Nanobody design against YtxJ

A phenylalanine on a helix of the target lies at the centre of this site, ringed by side chains from the nanobody's framework and all its CDRs. The target is the bacillithiol system protein YtxJ from Bacillaceae, possibly a single domain of it, and the binder is a 123-residue nanobody (VHH). Nothing here has been assayed: all structures and all effects on binding are predicted by a model.

Target sequence: MDAVVIQTREEFEQLSNQYQNFILFKHSLTCPISAEAKREFDLFCKETDTPVFILYVQKARDLSNEIAFLYSVKHESPQILIFKNNQVIWSDSHSNIKHDLITRQVEQTLK

Starting nanobody: QVQLQESGGGLVQAGGSLRLSCAASERPFSRFTVGWFRQAPGREREFLAQIKFSDDSTYYAESVKDRTTISRDNAKNTVYLEMNNLNADDTGIYFCAAAKRRRTYRGAPDLYWGQGTQVTVSS

Here is the predicted structure of the unmutated complex.
Amino acid sequence: MDAVVIQTREEFEQLSNQYQNFILFKHSLTCPISAEAKREFDLFCKETDTPVFILYVQKARDLSNEIAFLYSVKHESPQILIFKNNQVIWSDSHSNIKHDLITRQVEQTLK
Amino acid sequence: QVQLQESGGGLVQAGGSLRLSCAASERPFSRFTVGWFRQAPGREREFLAQIKFSDDSTYYAESVKDRTTISRDNAKNTVYLEMNNLNADDTGIYFCAAAKRRRTYRGAPDLYWGQGTQVTVSS
Repeated sequence: MDAVVIQTREEFEQLSNQYQNFILFKHSLTCPISAEAKREFDLFCKETDTPVFILYVQKARDLSNEIAFLYSVKHESPQILIFKNNQVIWSDSHSNIKHDLITRQVEQTLK
Repeated sequence: QVQLQESGGGLVQAGGSLRLSCAASERPFSRFTVGWFRQAPGREREFLAQIKFSDDSTYYAESVKDRTTISRDNAKNTVYLEMNNLNADDTGIYFCAAAKRRRTYRGAPDLYWGQGTQVTVSS
């Protein structure tokens, strides 16, 4: 699937009301580690039927920090978050973001 | 509906300390996380600290963690922010926020904001 870009609190509220299970990727536009993580995320997105979303930290700073606050998860960038039933059930960051690991975690937590 | 009221702002000398209070209108707080944010003039609101009421776990923004403490008094439904060694960059409006976890399988936690309290650091 193509990841849907979100930027605002309202957009996040809408998707969290629509989906019990979804994935959010926080991307830093100026960080080489985030560029590699983005490539891995895009590979995962091509193979998944789970709803996938992306925010760009430089453009959605308020939302990024609010999500960390709302779900009690330390903010990182790059960061990937799996949401299930109104909770973040798994997250990872930096060079740990690999498409094979994301696929495994989705299978273990959402399937 | 949770109502949040900040207090303790005002003028502070550089090198001094602030102690802000956030009083909440609603009990119980077990599903709440309460945090502090600030907004300097012309800048985006930034996260400072939070405390999760279920287990008192705390988390601080890296930029302020060495001089900042968040705590609570459960009997008074109040959360405190202390920050030491203030400088001019700490001038801004300080906001209390509360996140109330939902009991449903969908929907973001409810987010509540106080009106903010002004802190001004003078040299």

Residues are numbered sequentially along each chain, not by an antibody scheme. The central phenylalanine is the target's Phe69, which meets the binder's Thr33, Phe37, Gln50, Ala97, Ala99 and Leu111. CDR3 also reaches the target's helical stretch from Arg9 to Asn17 and its loop residues Gln20, Asn85 and Asn86. All substitutions are in the binder, and each mutant is made from and compared with the current lead, initially the starting nanobody.

1. Gly35Ser/Tyr105Arg greatly reduces predicted binding. In the lead, Gly35 of CDR1 just grazes the target's Phe69, while Tyr105 of CDR3 rests on the target's Gln20 and Asn85 and forms a backbone-to-backbone hydrogen bond with Asn86. The mutant cannot be placed on the target with confidence, so there are no new contacts to compare. Even a small side chain at 35 might crowd the space around Phe69, but this pair does not separate the two substitutions.

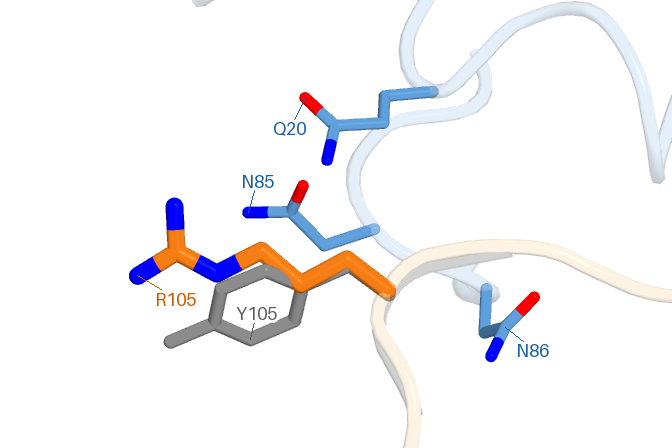
Tyr105Arg beside the target's Gln20, Asn85 and Asn86, with the old side chain in gray, the new one in orange and target residues in blue. The close-ups each come from a single predicted structure, whose polar contacts are dashed; the text follows the consensus of the predictions, so the two can differ.

2. Arg106Leu/Pro109Leu, both in CDR3, scores below the current lead. Arg106 lies against the target's Asn17 and Gln20, whereas Leu106 makes only a backbone hydrogen bond to Asn86. Pro109 covers the target's Leu70 and Tyr71 and bonds to Arg9 through its backbone, but Leu109 hardly reaches Leu70. The nanobody shifts, giving up the main-chain bonds from its residues 105 and 107 to the target's Asn86 and Ser16, and bringing its Arg45 near the like-charged Arg9. Loss of the rigid proline may let the loop slip out of register.

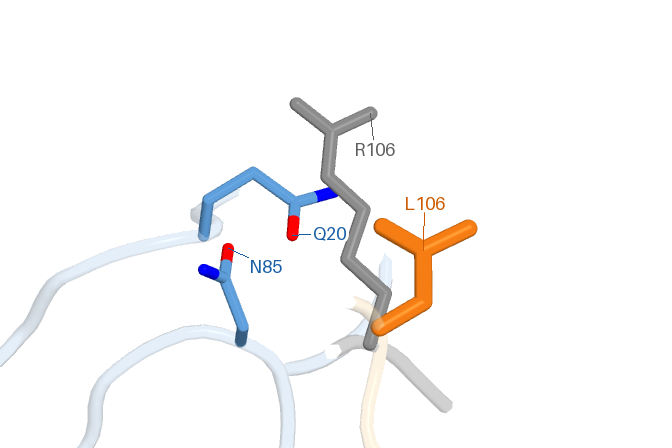
Arg106Leu near the target's Gln20 and Asn85, with the old binder superposed on the new pose.

3. With Gly35Lys/Ala98Leu, predicted affinity falls steeply. Gly35 and the CDR3 residue Ala98 both sit at the edge of the target's Phe69 in the lead, and the mutant has no reliable pose. Both side chains grow, and a long, charged lysine seems a poor fit beside a covered aromatic ring. Gly35 has now been replaced in both mutants that lack a convincing pose.

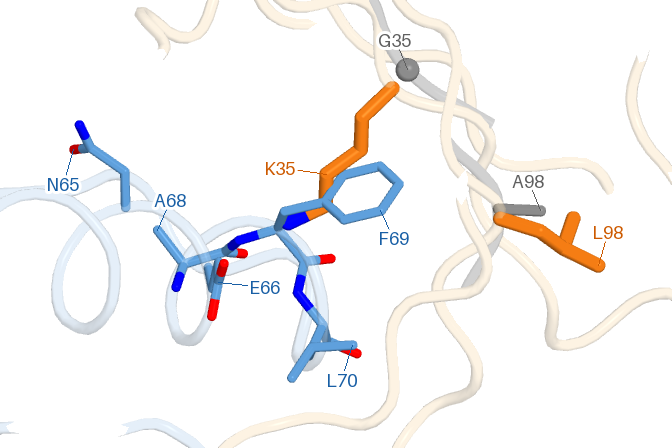
Gly35Lys/Ala98Leu, superposed on the earlier design's pose, with the target's Asn65, Glu66, Ala68, Phe69 and Leu70.

4. Pro109Leu/Leu111Ile is strongly disfavored by the calculation. In the lead, Pro109 covers the target's Leu70 and Tyr71, and Leu111, also in CDR3, fits among the target's Arg9, Glu66, Phe69 and Leu70. No dependable complex emerges for the mutant. Both replacements are hydrophobic, which suggests that this patch also needs a particular shape, one that a freer backbone at 109 or earlier branching at 111 could spoil.

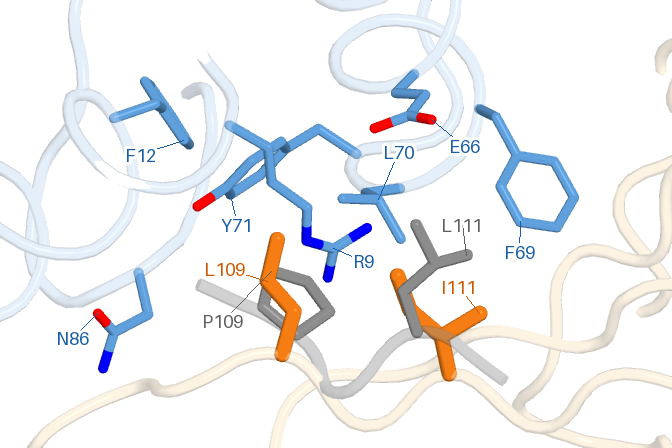
Pro109Leu/Leu111Ile with the target's Arg9, Phe12, Glu66, Phe69, Leu70, Tyr71 and Asn86.

5. Tyr105Asp/Arg106His leaves predicted binding essentially unchanged, and the starting design remains the lead. Asp105 keeps the tyrosine's contacts with the target's Gln20 and Asn85, along with the main-chain bond to Asn86. His106 lies on the target's Asn17 and Gln20 as the arginine does, and adds a hydrogen bond to the Asn17 backbone. This polar edge apparently accepts quite different sizes and charges as long as the loop stays in place.

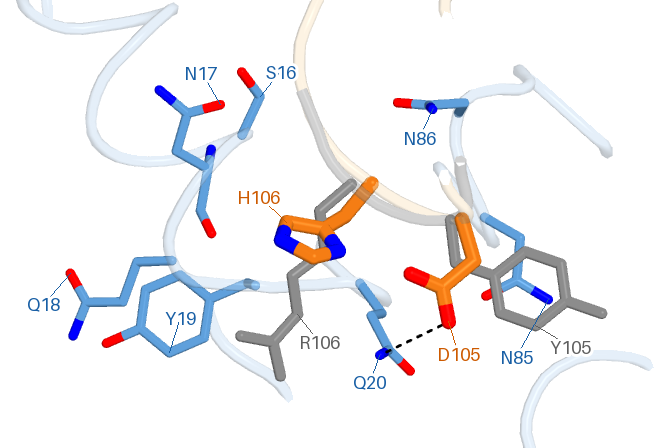
Tyr105Asp/Arg106His with the target's Ser16 to Gln20, Asn85 and Asn86.

6. Predicted binding is improved by Arg102Lys/Tyr105Lys, which becomes the current lead. At CDR3 position 102, lysine brushes the target's Asn86 just as arginine does. Lys105 retains the packing on the target's Gln20 and Asn85 and the backbone pairing with Asn86. A flexible polar side chain may suit these amides better than a ring, but the contacts do not explain the gain, and neither substitution can be credited alone.

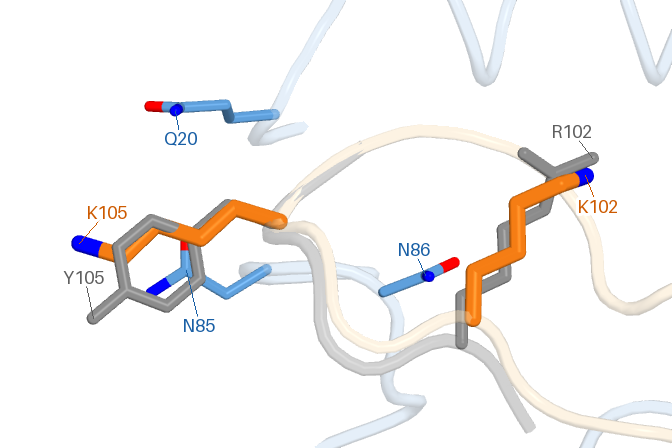
Arg102Lys/Tyr105Lys beside the target's Gln20, Asn85 and Asn86.

7. Thr104Ser/Pro109Val scores far below the current lead. The backbone of Thr104 in CDR3 bonds to the target's Asn86, while Ser104 holds no lasting contact. Val109 keeps the target's Tyr71 but lets go of Leu70. The nanobody moves, and its Tyr59 and Lys105 come off the target's Lys74 and Asn85, respectively. Binder Arg45 gains a salt bridge with the target's Glu66 but also approaches Arg9, and binder Glu46 nears the target's Asp62. The lost packing and these like-charge pairs probably outweigh the salt bridge.

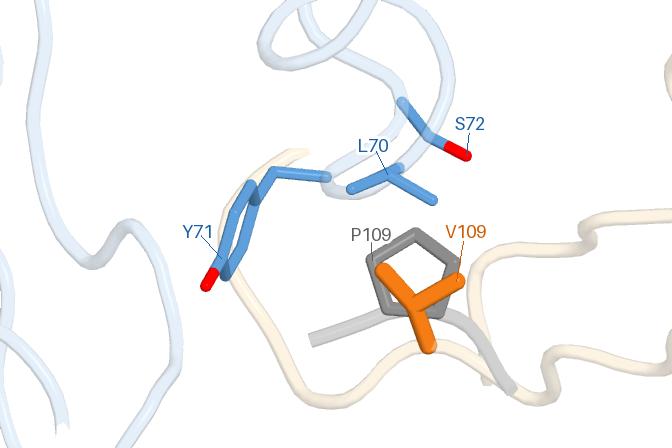
Pro109Val with the target's Leu70, Tyr71 and Ser72, the old binder superposed on the new pose.

8. For Phe29Asp/Ala98Leu, predicted affinity rises, and both substitutions are carried forward. Position 29 in CDR1 has no consistent contact with the target as either residue, and Leu98 only skims the target's Phe69, as the alanine does. The contacts offer no explanation, so the effect may lie in how the nanobody supports its own loops. Because leucine is acceptable at 98 here, Gly35Lys is the likelier cause of the result for mutant 3.

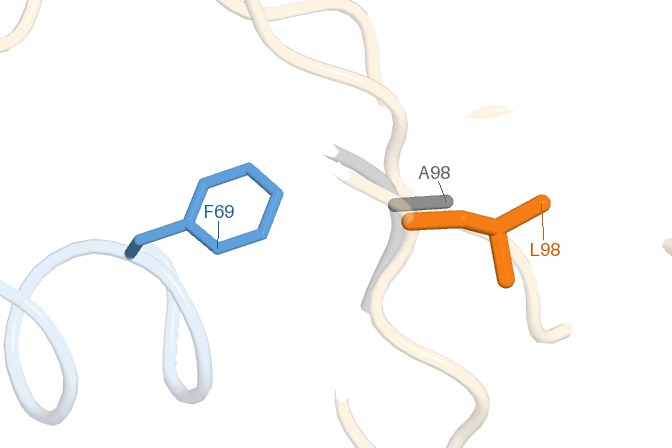
Ala98Leu next to the target's Phe69.

9. Lys52Phe/Lys105Tyr sharply reduces predicted binding. Lys52 in CDR2 scarcely meets the target's Ser72, while Phe52 presses against it, and the hydrogen bond from binder Gln50 to Ser72 disappears. The ring may displace a polar partner that suits the serine better. Tyr105 makes the same contacts as the lysine, although its neighbor Arg106 loses a hydrogen bond to the backbone of the target's Gln18. The return to tyrosine also undoes part of mutant 6, so either substitution could contribute.

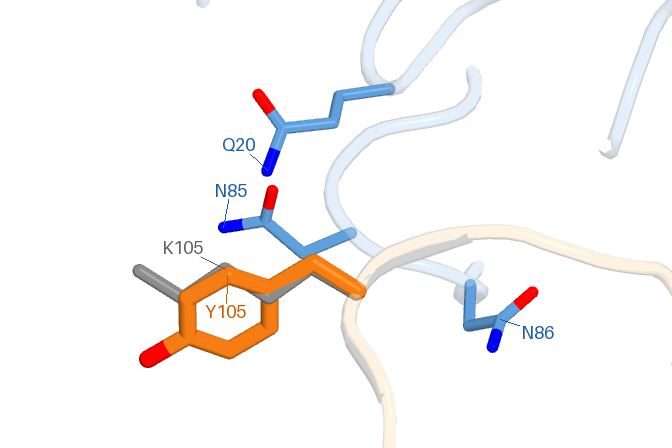
Lys105Tyr beside the target's Gln20, Asn85 and Asn86.

10. Tyr59Phe/Ala99Gly is favored by the calculation and takes over as the current lead. Phe59 in CDR2 lies against the target's Lys74 as the tyrosine does, so the hydroxyl appears dispensable. Ala99 in CDR3 rests on the target's Phe69 and Leu70, which Gly99 touches only lightly, and binder Ala108 gains contact with the target's Glu13. Removing the methyl group may let CDR3 settle differently, though the share of each substitution is unknown.

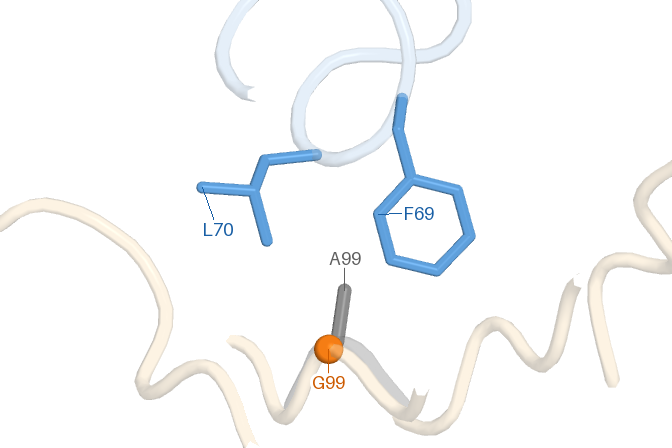
Ala99Gly with the target's Phe69 and Leu70.

11. Leu98Tyr/Pro109Lys brings a large fall in predicted affinity. Tyr98 stays on the fringe of the target's Phe69. Lys109 still covers the target's Leu70 and Tyr71 and adds a backbone bond to Arg9. Elsewhere in CDR3, however, Thr104, Arg106 and Ala108 lose their hydrogen bonds to the target's Asn86, Gln18 and Ser16, respectively. This pattern suggests that proline shapes the loop as well as filling space, although the bulkier residue at 98 may also interfere.

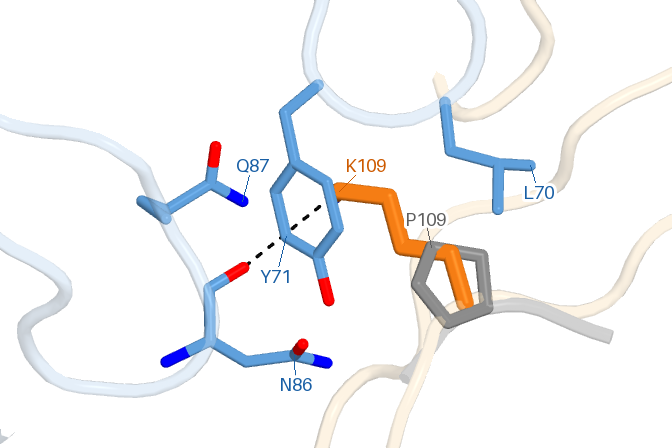
Pro109Lys with the target's Leu70, Tyr71, Asn86 and Gln87.

12. Predicted binding is reduced with Lys105Leu/Leu111Arg. Leu105 stays on the target's Gln20 and Asn85 but lacks the backbone pairing with Asn86. Arg111 forms a salt bridge with the target's Glu66, yet it leaves Phe69, loses the backbone bond to Arg9 and sets its positive charge beside that arginine. Binder Arg106 gains contact with the target's Gln18 and Tyr19, while binder Ala108 loses its bond to Ser16. With both charges flanking position 111, a neutral side chain seems the better match.

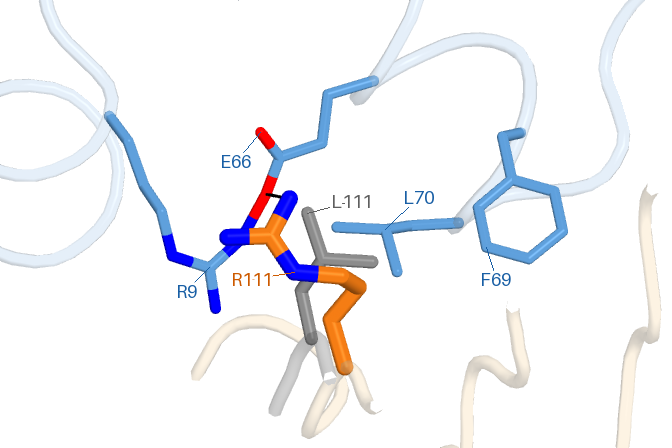
Leu111Arg among the target's Arg9, Glu66, Phe69 and Leu70.

13. Gly35Asn/Lys102Asn scores far below the current lead. Gly35 and Lys102 make only glancing contact in the lead, with the target's Phe69 and Asn86 respectively, and the mutant yields no trustworthy pose. Serine, lysine and asparagine at 35 have each accompanied this result. None is tested alone, but together they suggest that the position has no room for a side chain, or at least a polar one.

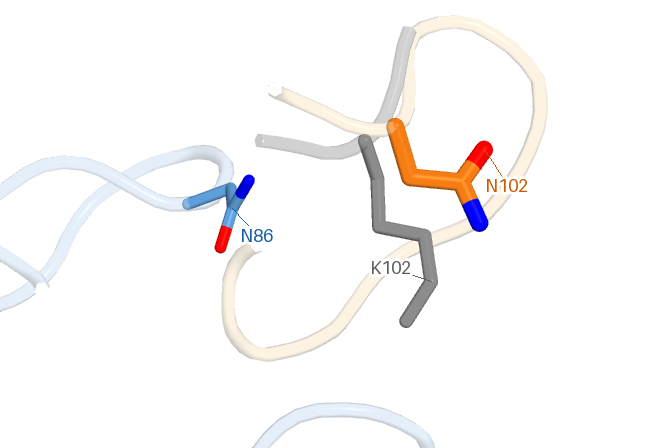
Lys102Asn near the target's Asn86.

14. The calculation strongly disfavors Arg106His/Pro109Met. His106 keeps the target's Gln20 and trades the arginine's bond to the Gln18 backbone for one to the Asn17 backbone, but it no longer packs against Asn17. Met109 preserves contact with the target's Leu70 and Tyr71 and adds a backbone bond to Arg9. As in mutant 11, binder Thr104 and Ala108 lose their bonds to the target's Asn86 and Ser16. Histidine at 106 is tolerated in mutant 5, so loss of the proline is the more probable cause.

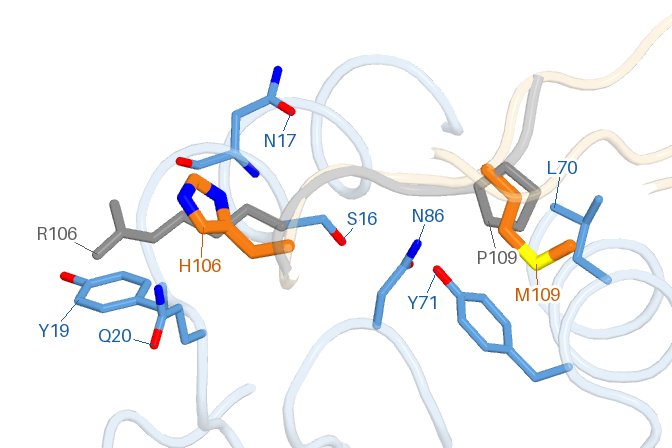
Arg106His/Pro109Met with the target's Ser16, Asn17, Tyr19, Gln20, Leu70, Tyr71 and Asn86.

15. Phe59Thr/Leu111Trp lowers predicted affinity. Thr59 fails to keep the ring's contact with the target's Lys74, probably because it is too short. Trp111 retains the target's Arg9, Glu66 and Leu70 and reaches Glu13, but loses Phe69. Binder Trp113 gains packing and a hydrogen bond with the target's Glu66, while the bond from binder Ala108 to Ser16 is lost. The added contacts apparently do not compensate for those given up.

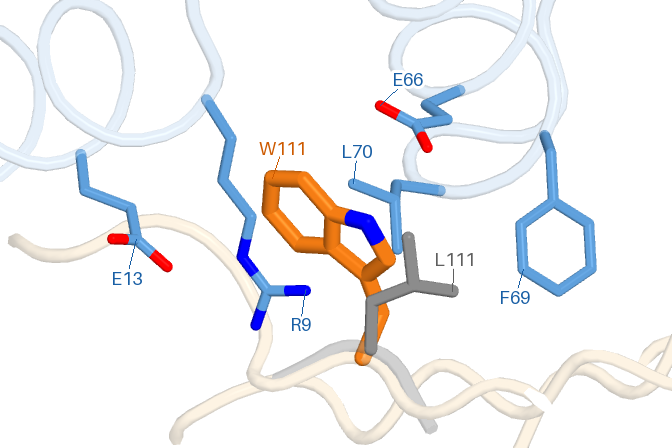
Leu111Trp with the target's Arg9, Glu13, Glu66, Phe69 and Leu70.

16. With Pro109Leu/Leu111Gly, predicted binding is greatly reduced. Gly111 keeps none of the leucine's contacts with the target's Arg9, Glu66, Phe69 and Leu70. Leu109 leaves the target's Tyr71 and lies on Arg9, Phe12, Glu13 and Leu70. The nanobody is repositioned, breaking the salt bridge from its Glu44 to the target's Arg61 and the hydrogen bond from its Gln50 to Ser72. Binder Arg45 and Glu46 again approach the like-charged Arg9 and Asp62 of the target. Positions 109 and 111 together appear to hold the binder in place on this patch.

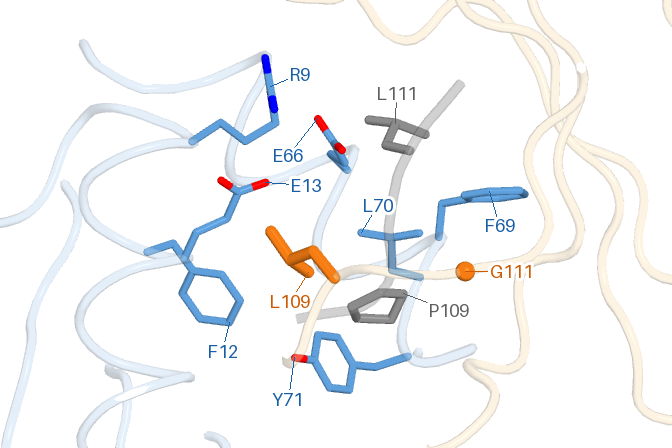
Pro109Leu/Leu111Gly with the target's Arg9, Phe12, Glu13, Glu66, Phe69, Leu70 and Tyr71.

The best design overall is mutant 10, which carries Phe29Asp/Tyr59Phe/Ala98Leu/Ala99Gly/Arg102Lys/Tyr105Lys. It scores far above the starting nanobody, and its interface is predicted with confidence.

Final nanobody: QVQLQESGGGLVQAGGSLRLSCAASERPDSRFTVGWFRQAPGREREFLAQIKFSDDSTFYAESVKDRTTISRDNAKNTVYLEMNNLNADDTGIYFCALGKRKRTKRGAPDLYWGQGTQVTVSS

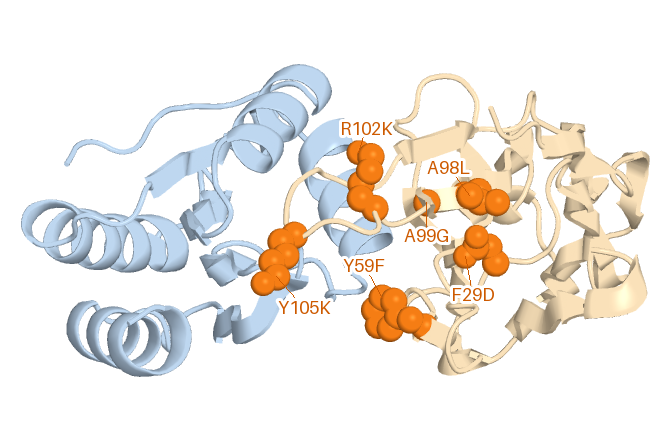
The final complex, with the target in pale blue, the binder in pale orange and the side chains that differ from the start as orange spheres.

The predictions favor a binder that encloses the target's Phe69 with Thr33, Phe37, Gln50, Ala97 and Leu111, and keeps glycine at 35. They favor proline at 109, over the target's Leu70 and Tyr71, and a neutral, medium-sized leucine at 111, between the target's Arg9 and Glu66. Every mutant that replaces Gly35, Pro109 or Leu111 scores lower, though always with a second substitution present.

Along the polar edge, the preferred designs keep the backbone of binder residues 104 to 108 bonded to the target's Ser16 and Asn86. Polar side chains suit this stretch, with lysine at 105 and arginine at 106 in the best design. Around the rim, the calculation favors an aromatic ring at 59 against the target's Lys74, Gln50 bonded to the target's Ser72, and Glu44 paired with the target's Arg61. The predicted gains come from pairs of substitutions that change few direct contacts. The changes to avoid, by the same predictions, are those that crowd Phe69 or Ser72, loosen the CDR3 backbone bonds, or bring positive charge up to the target's Arg9.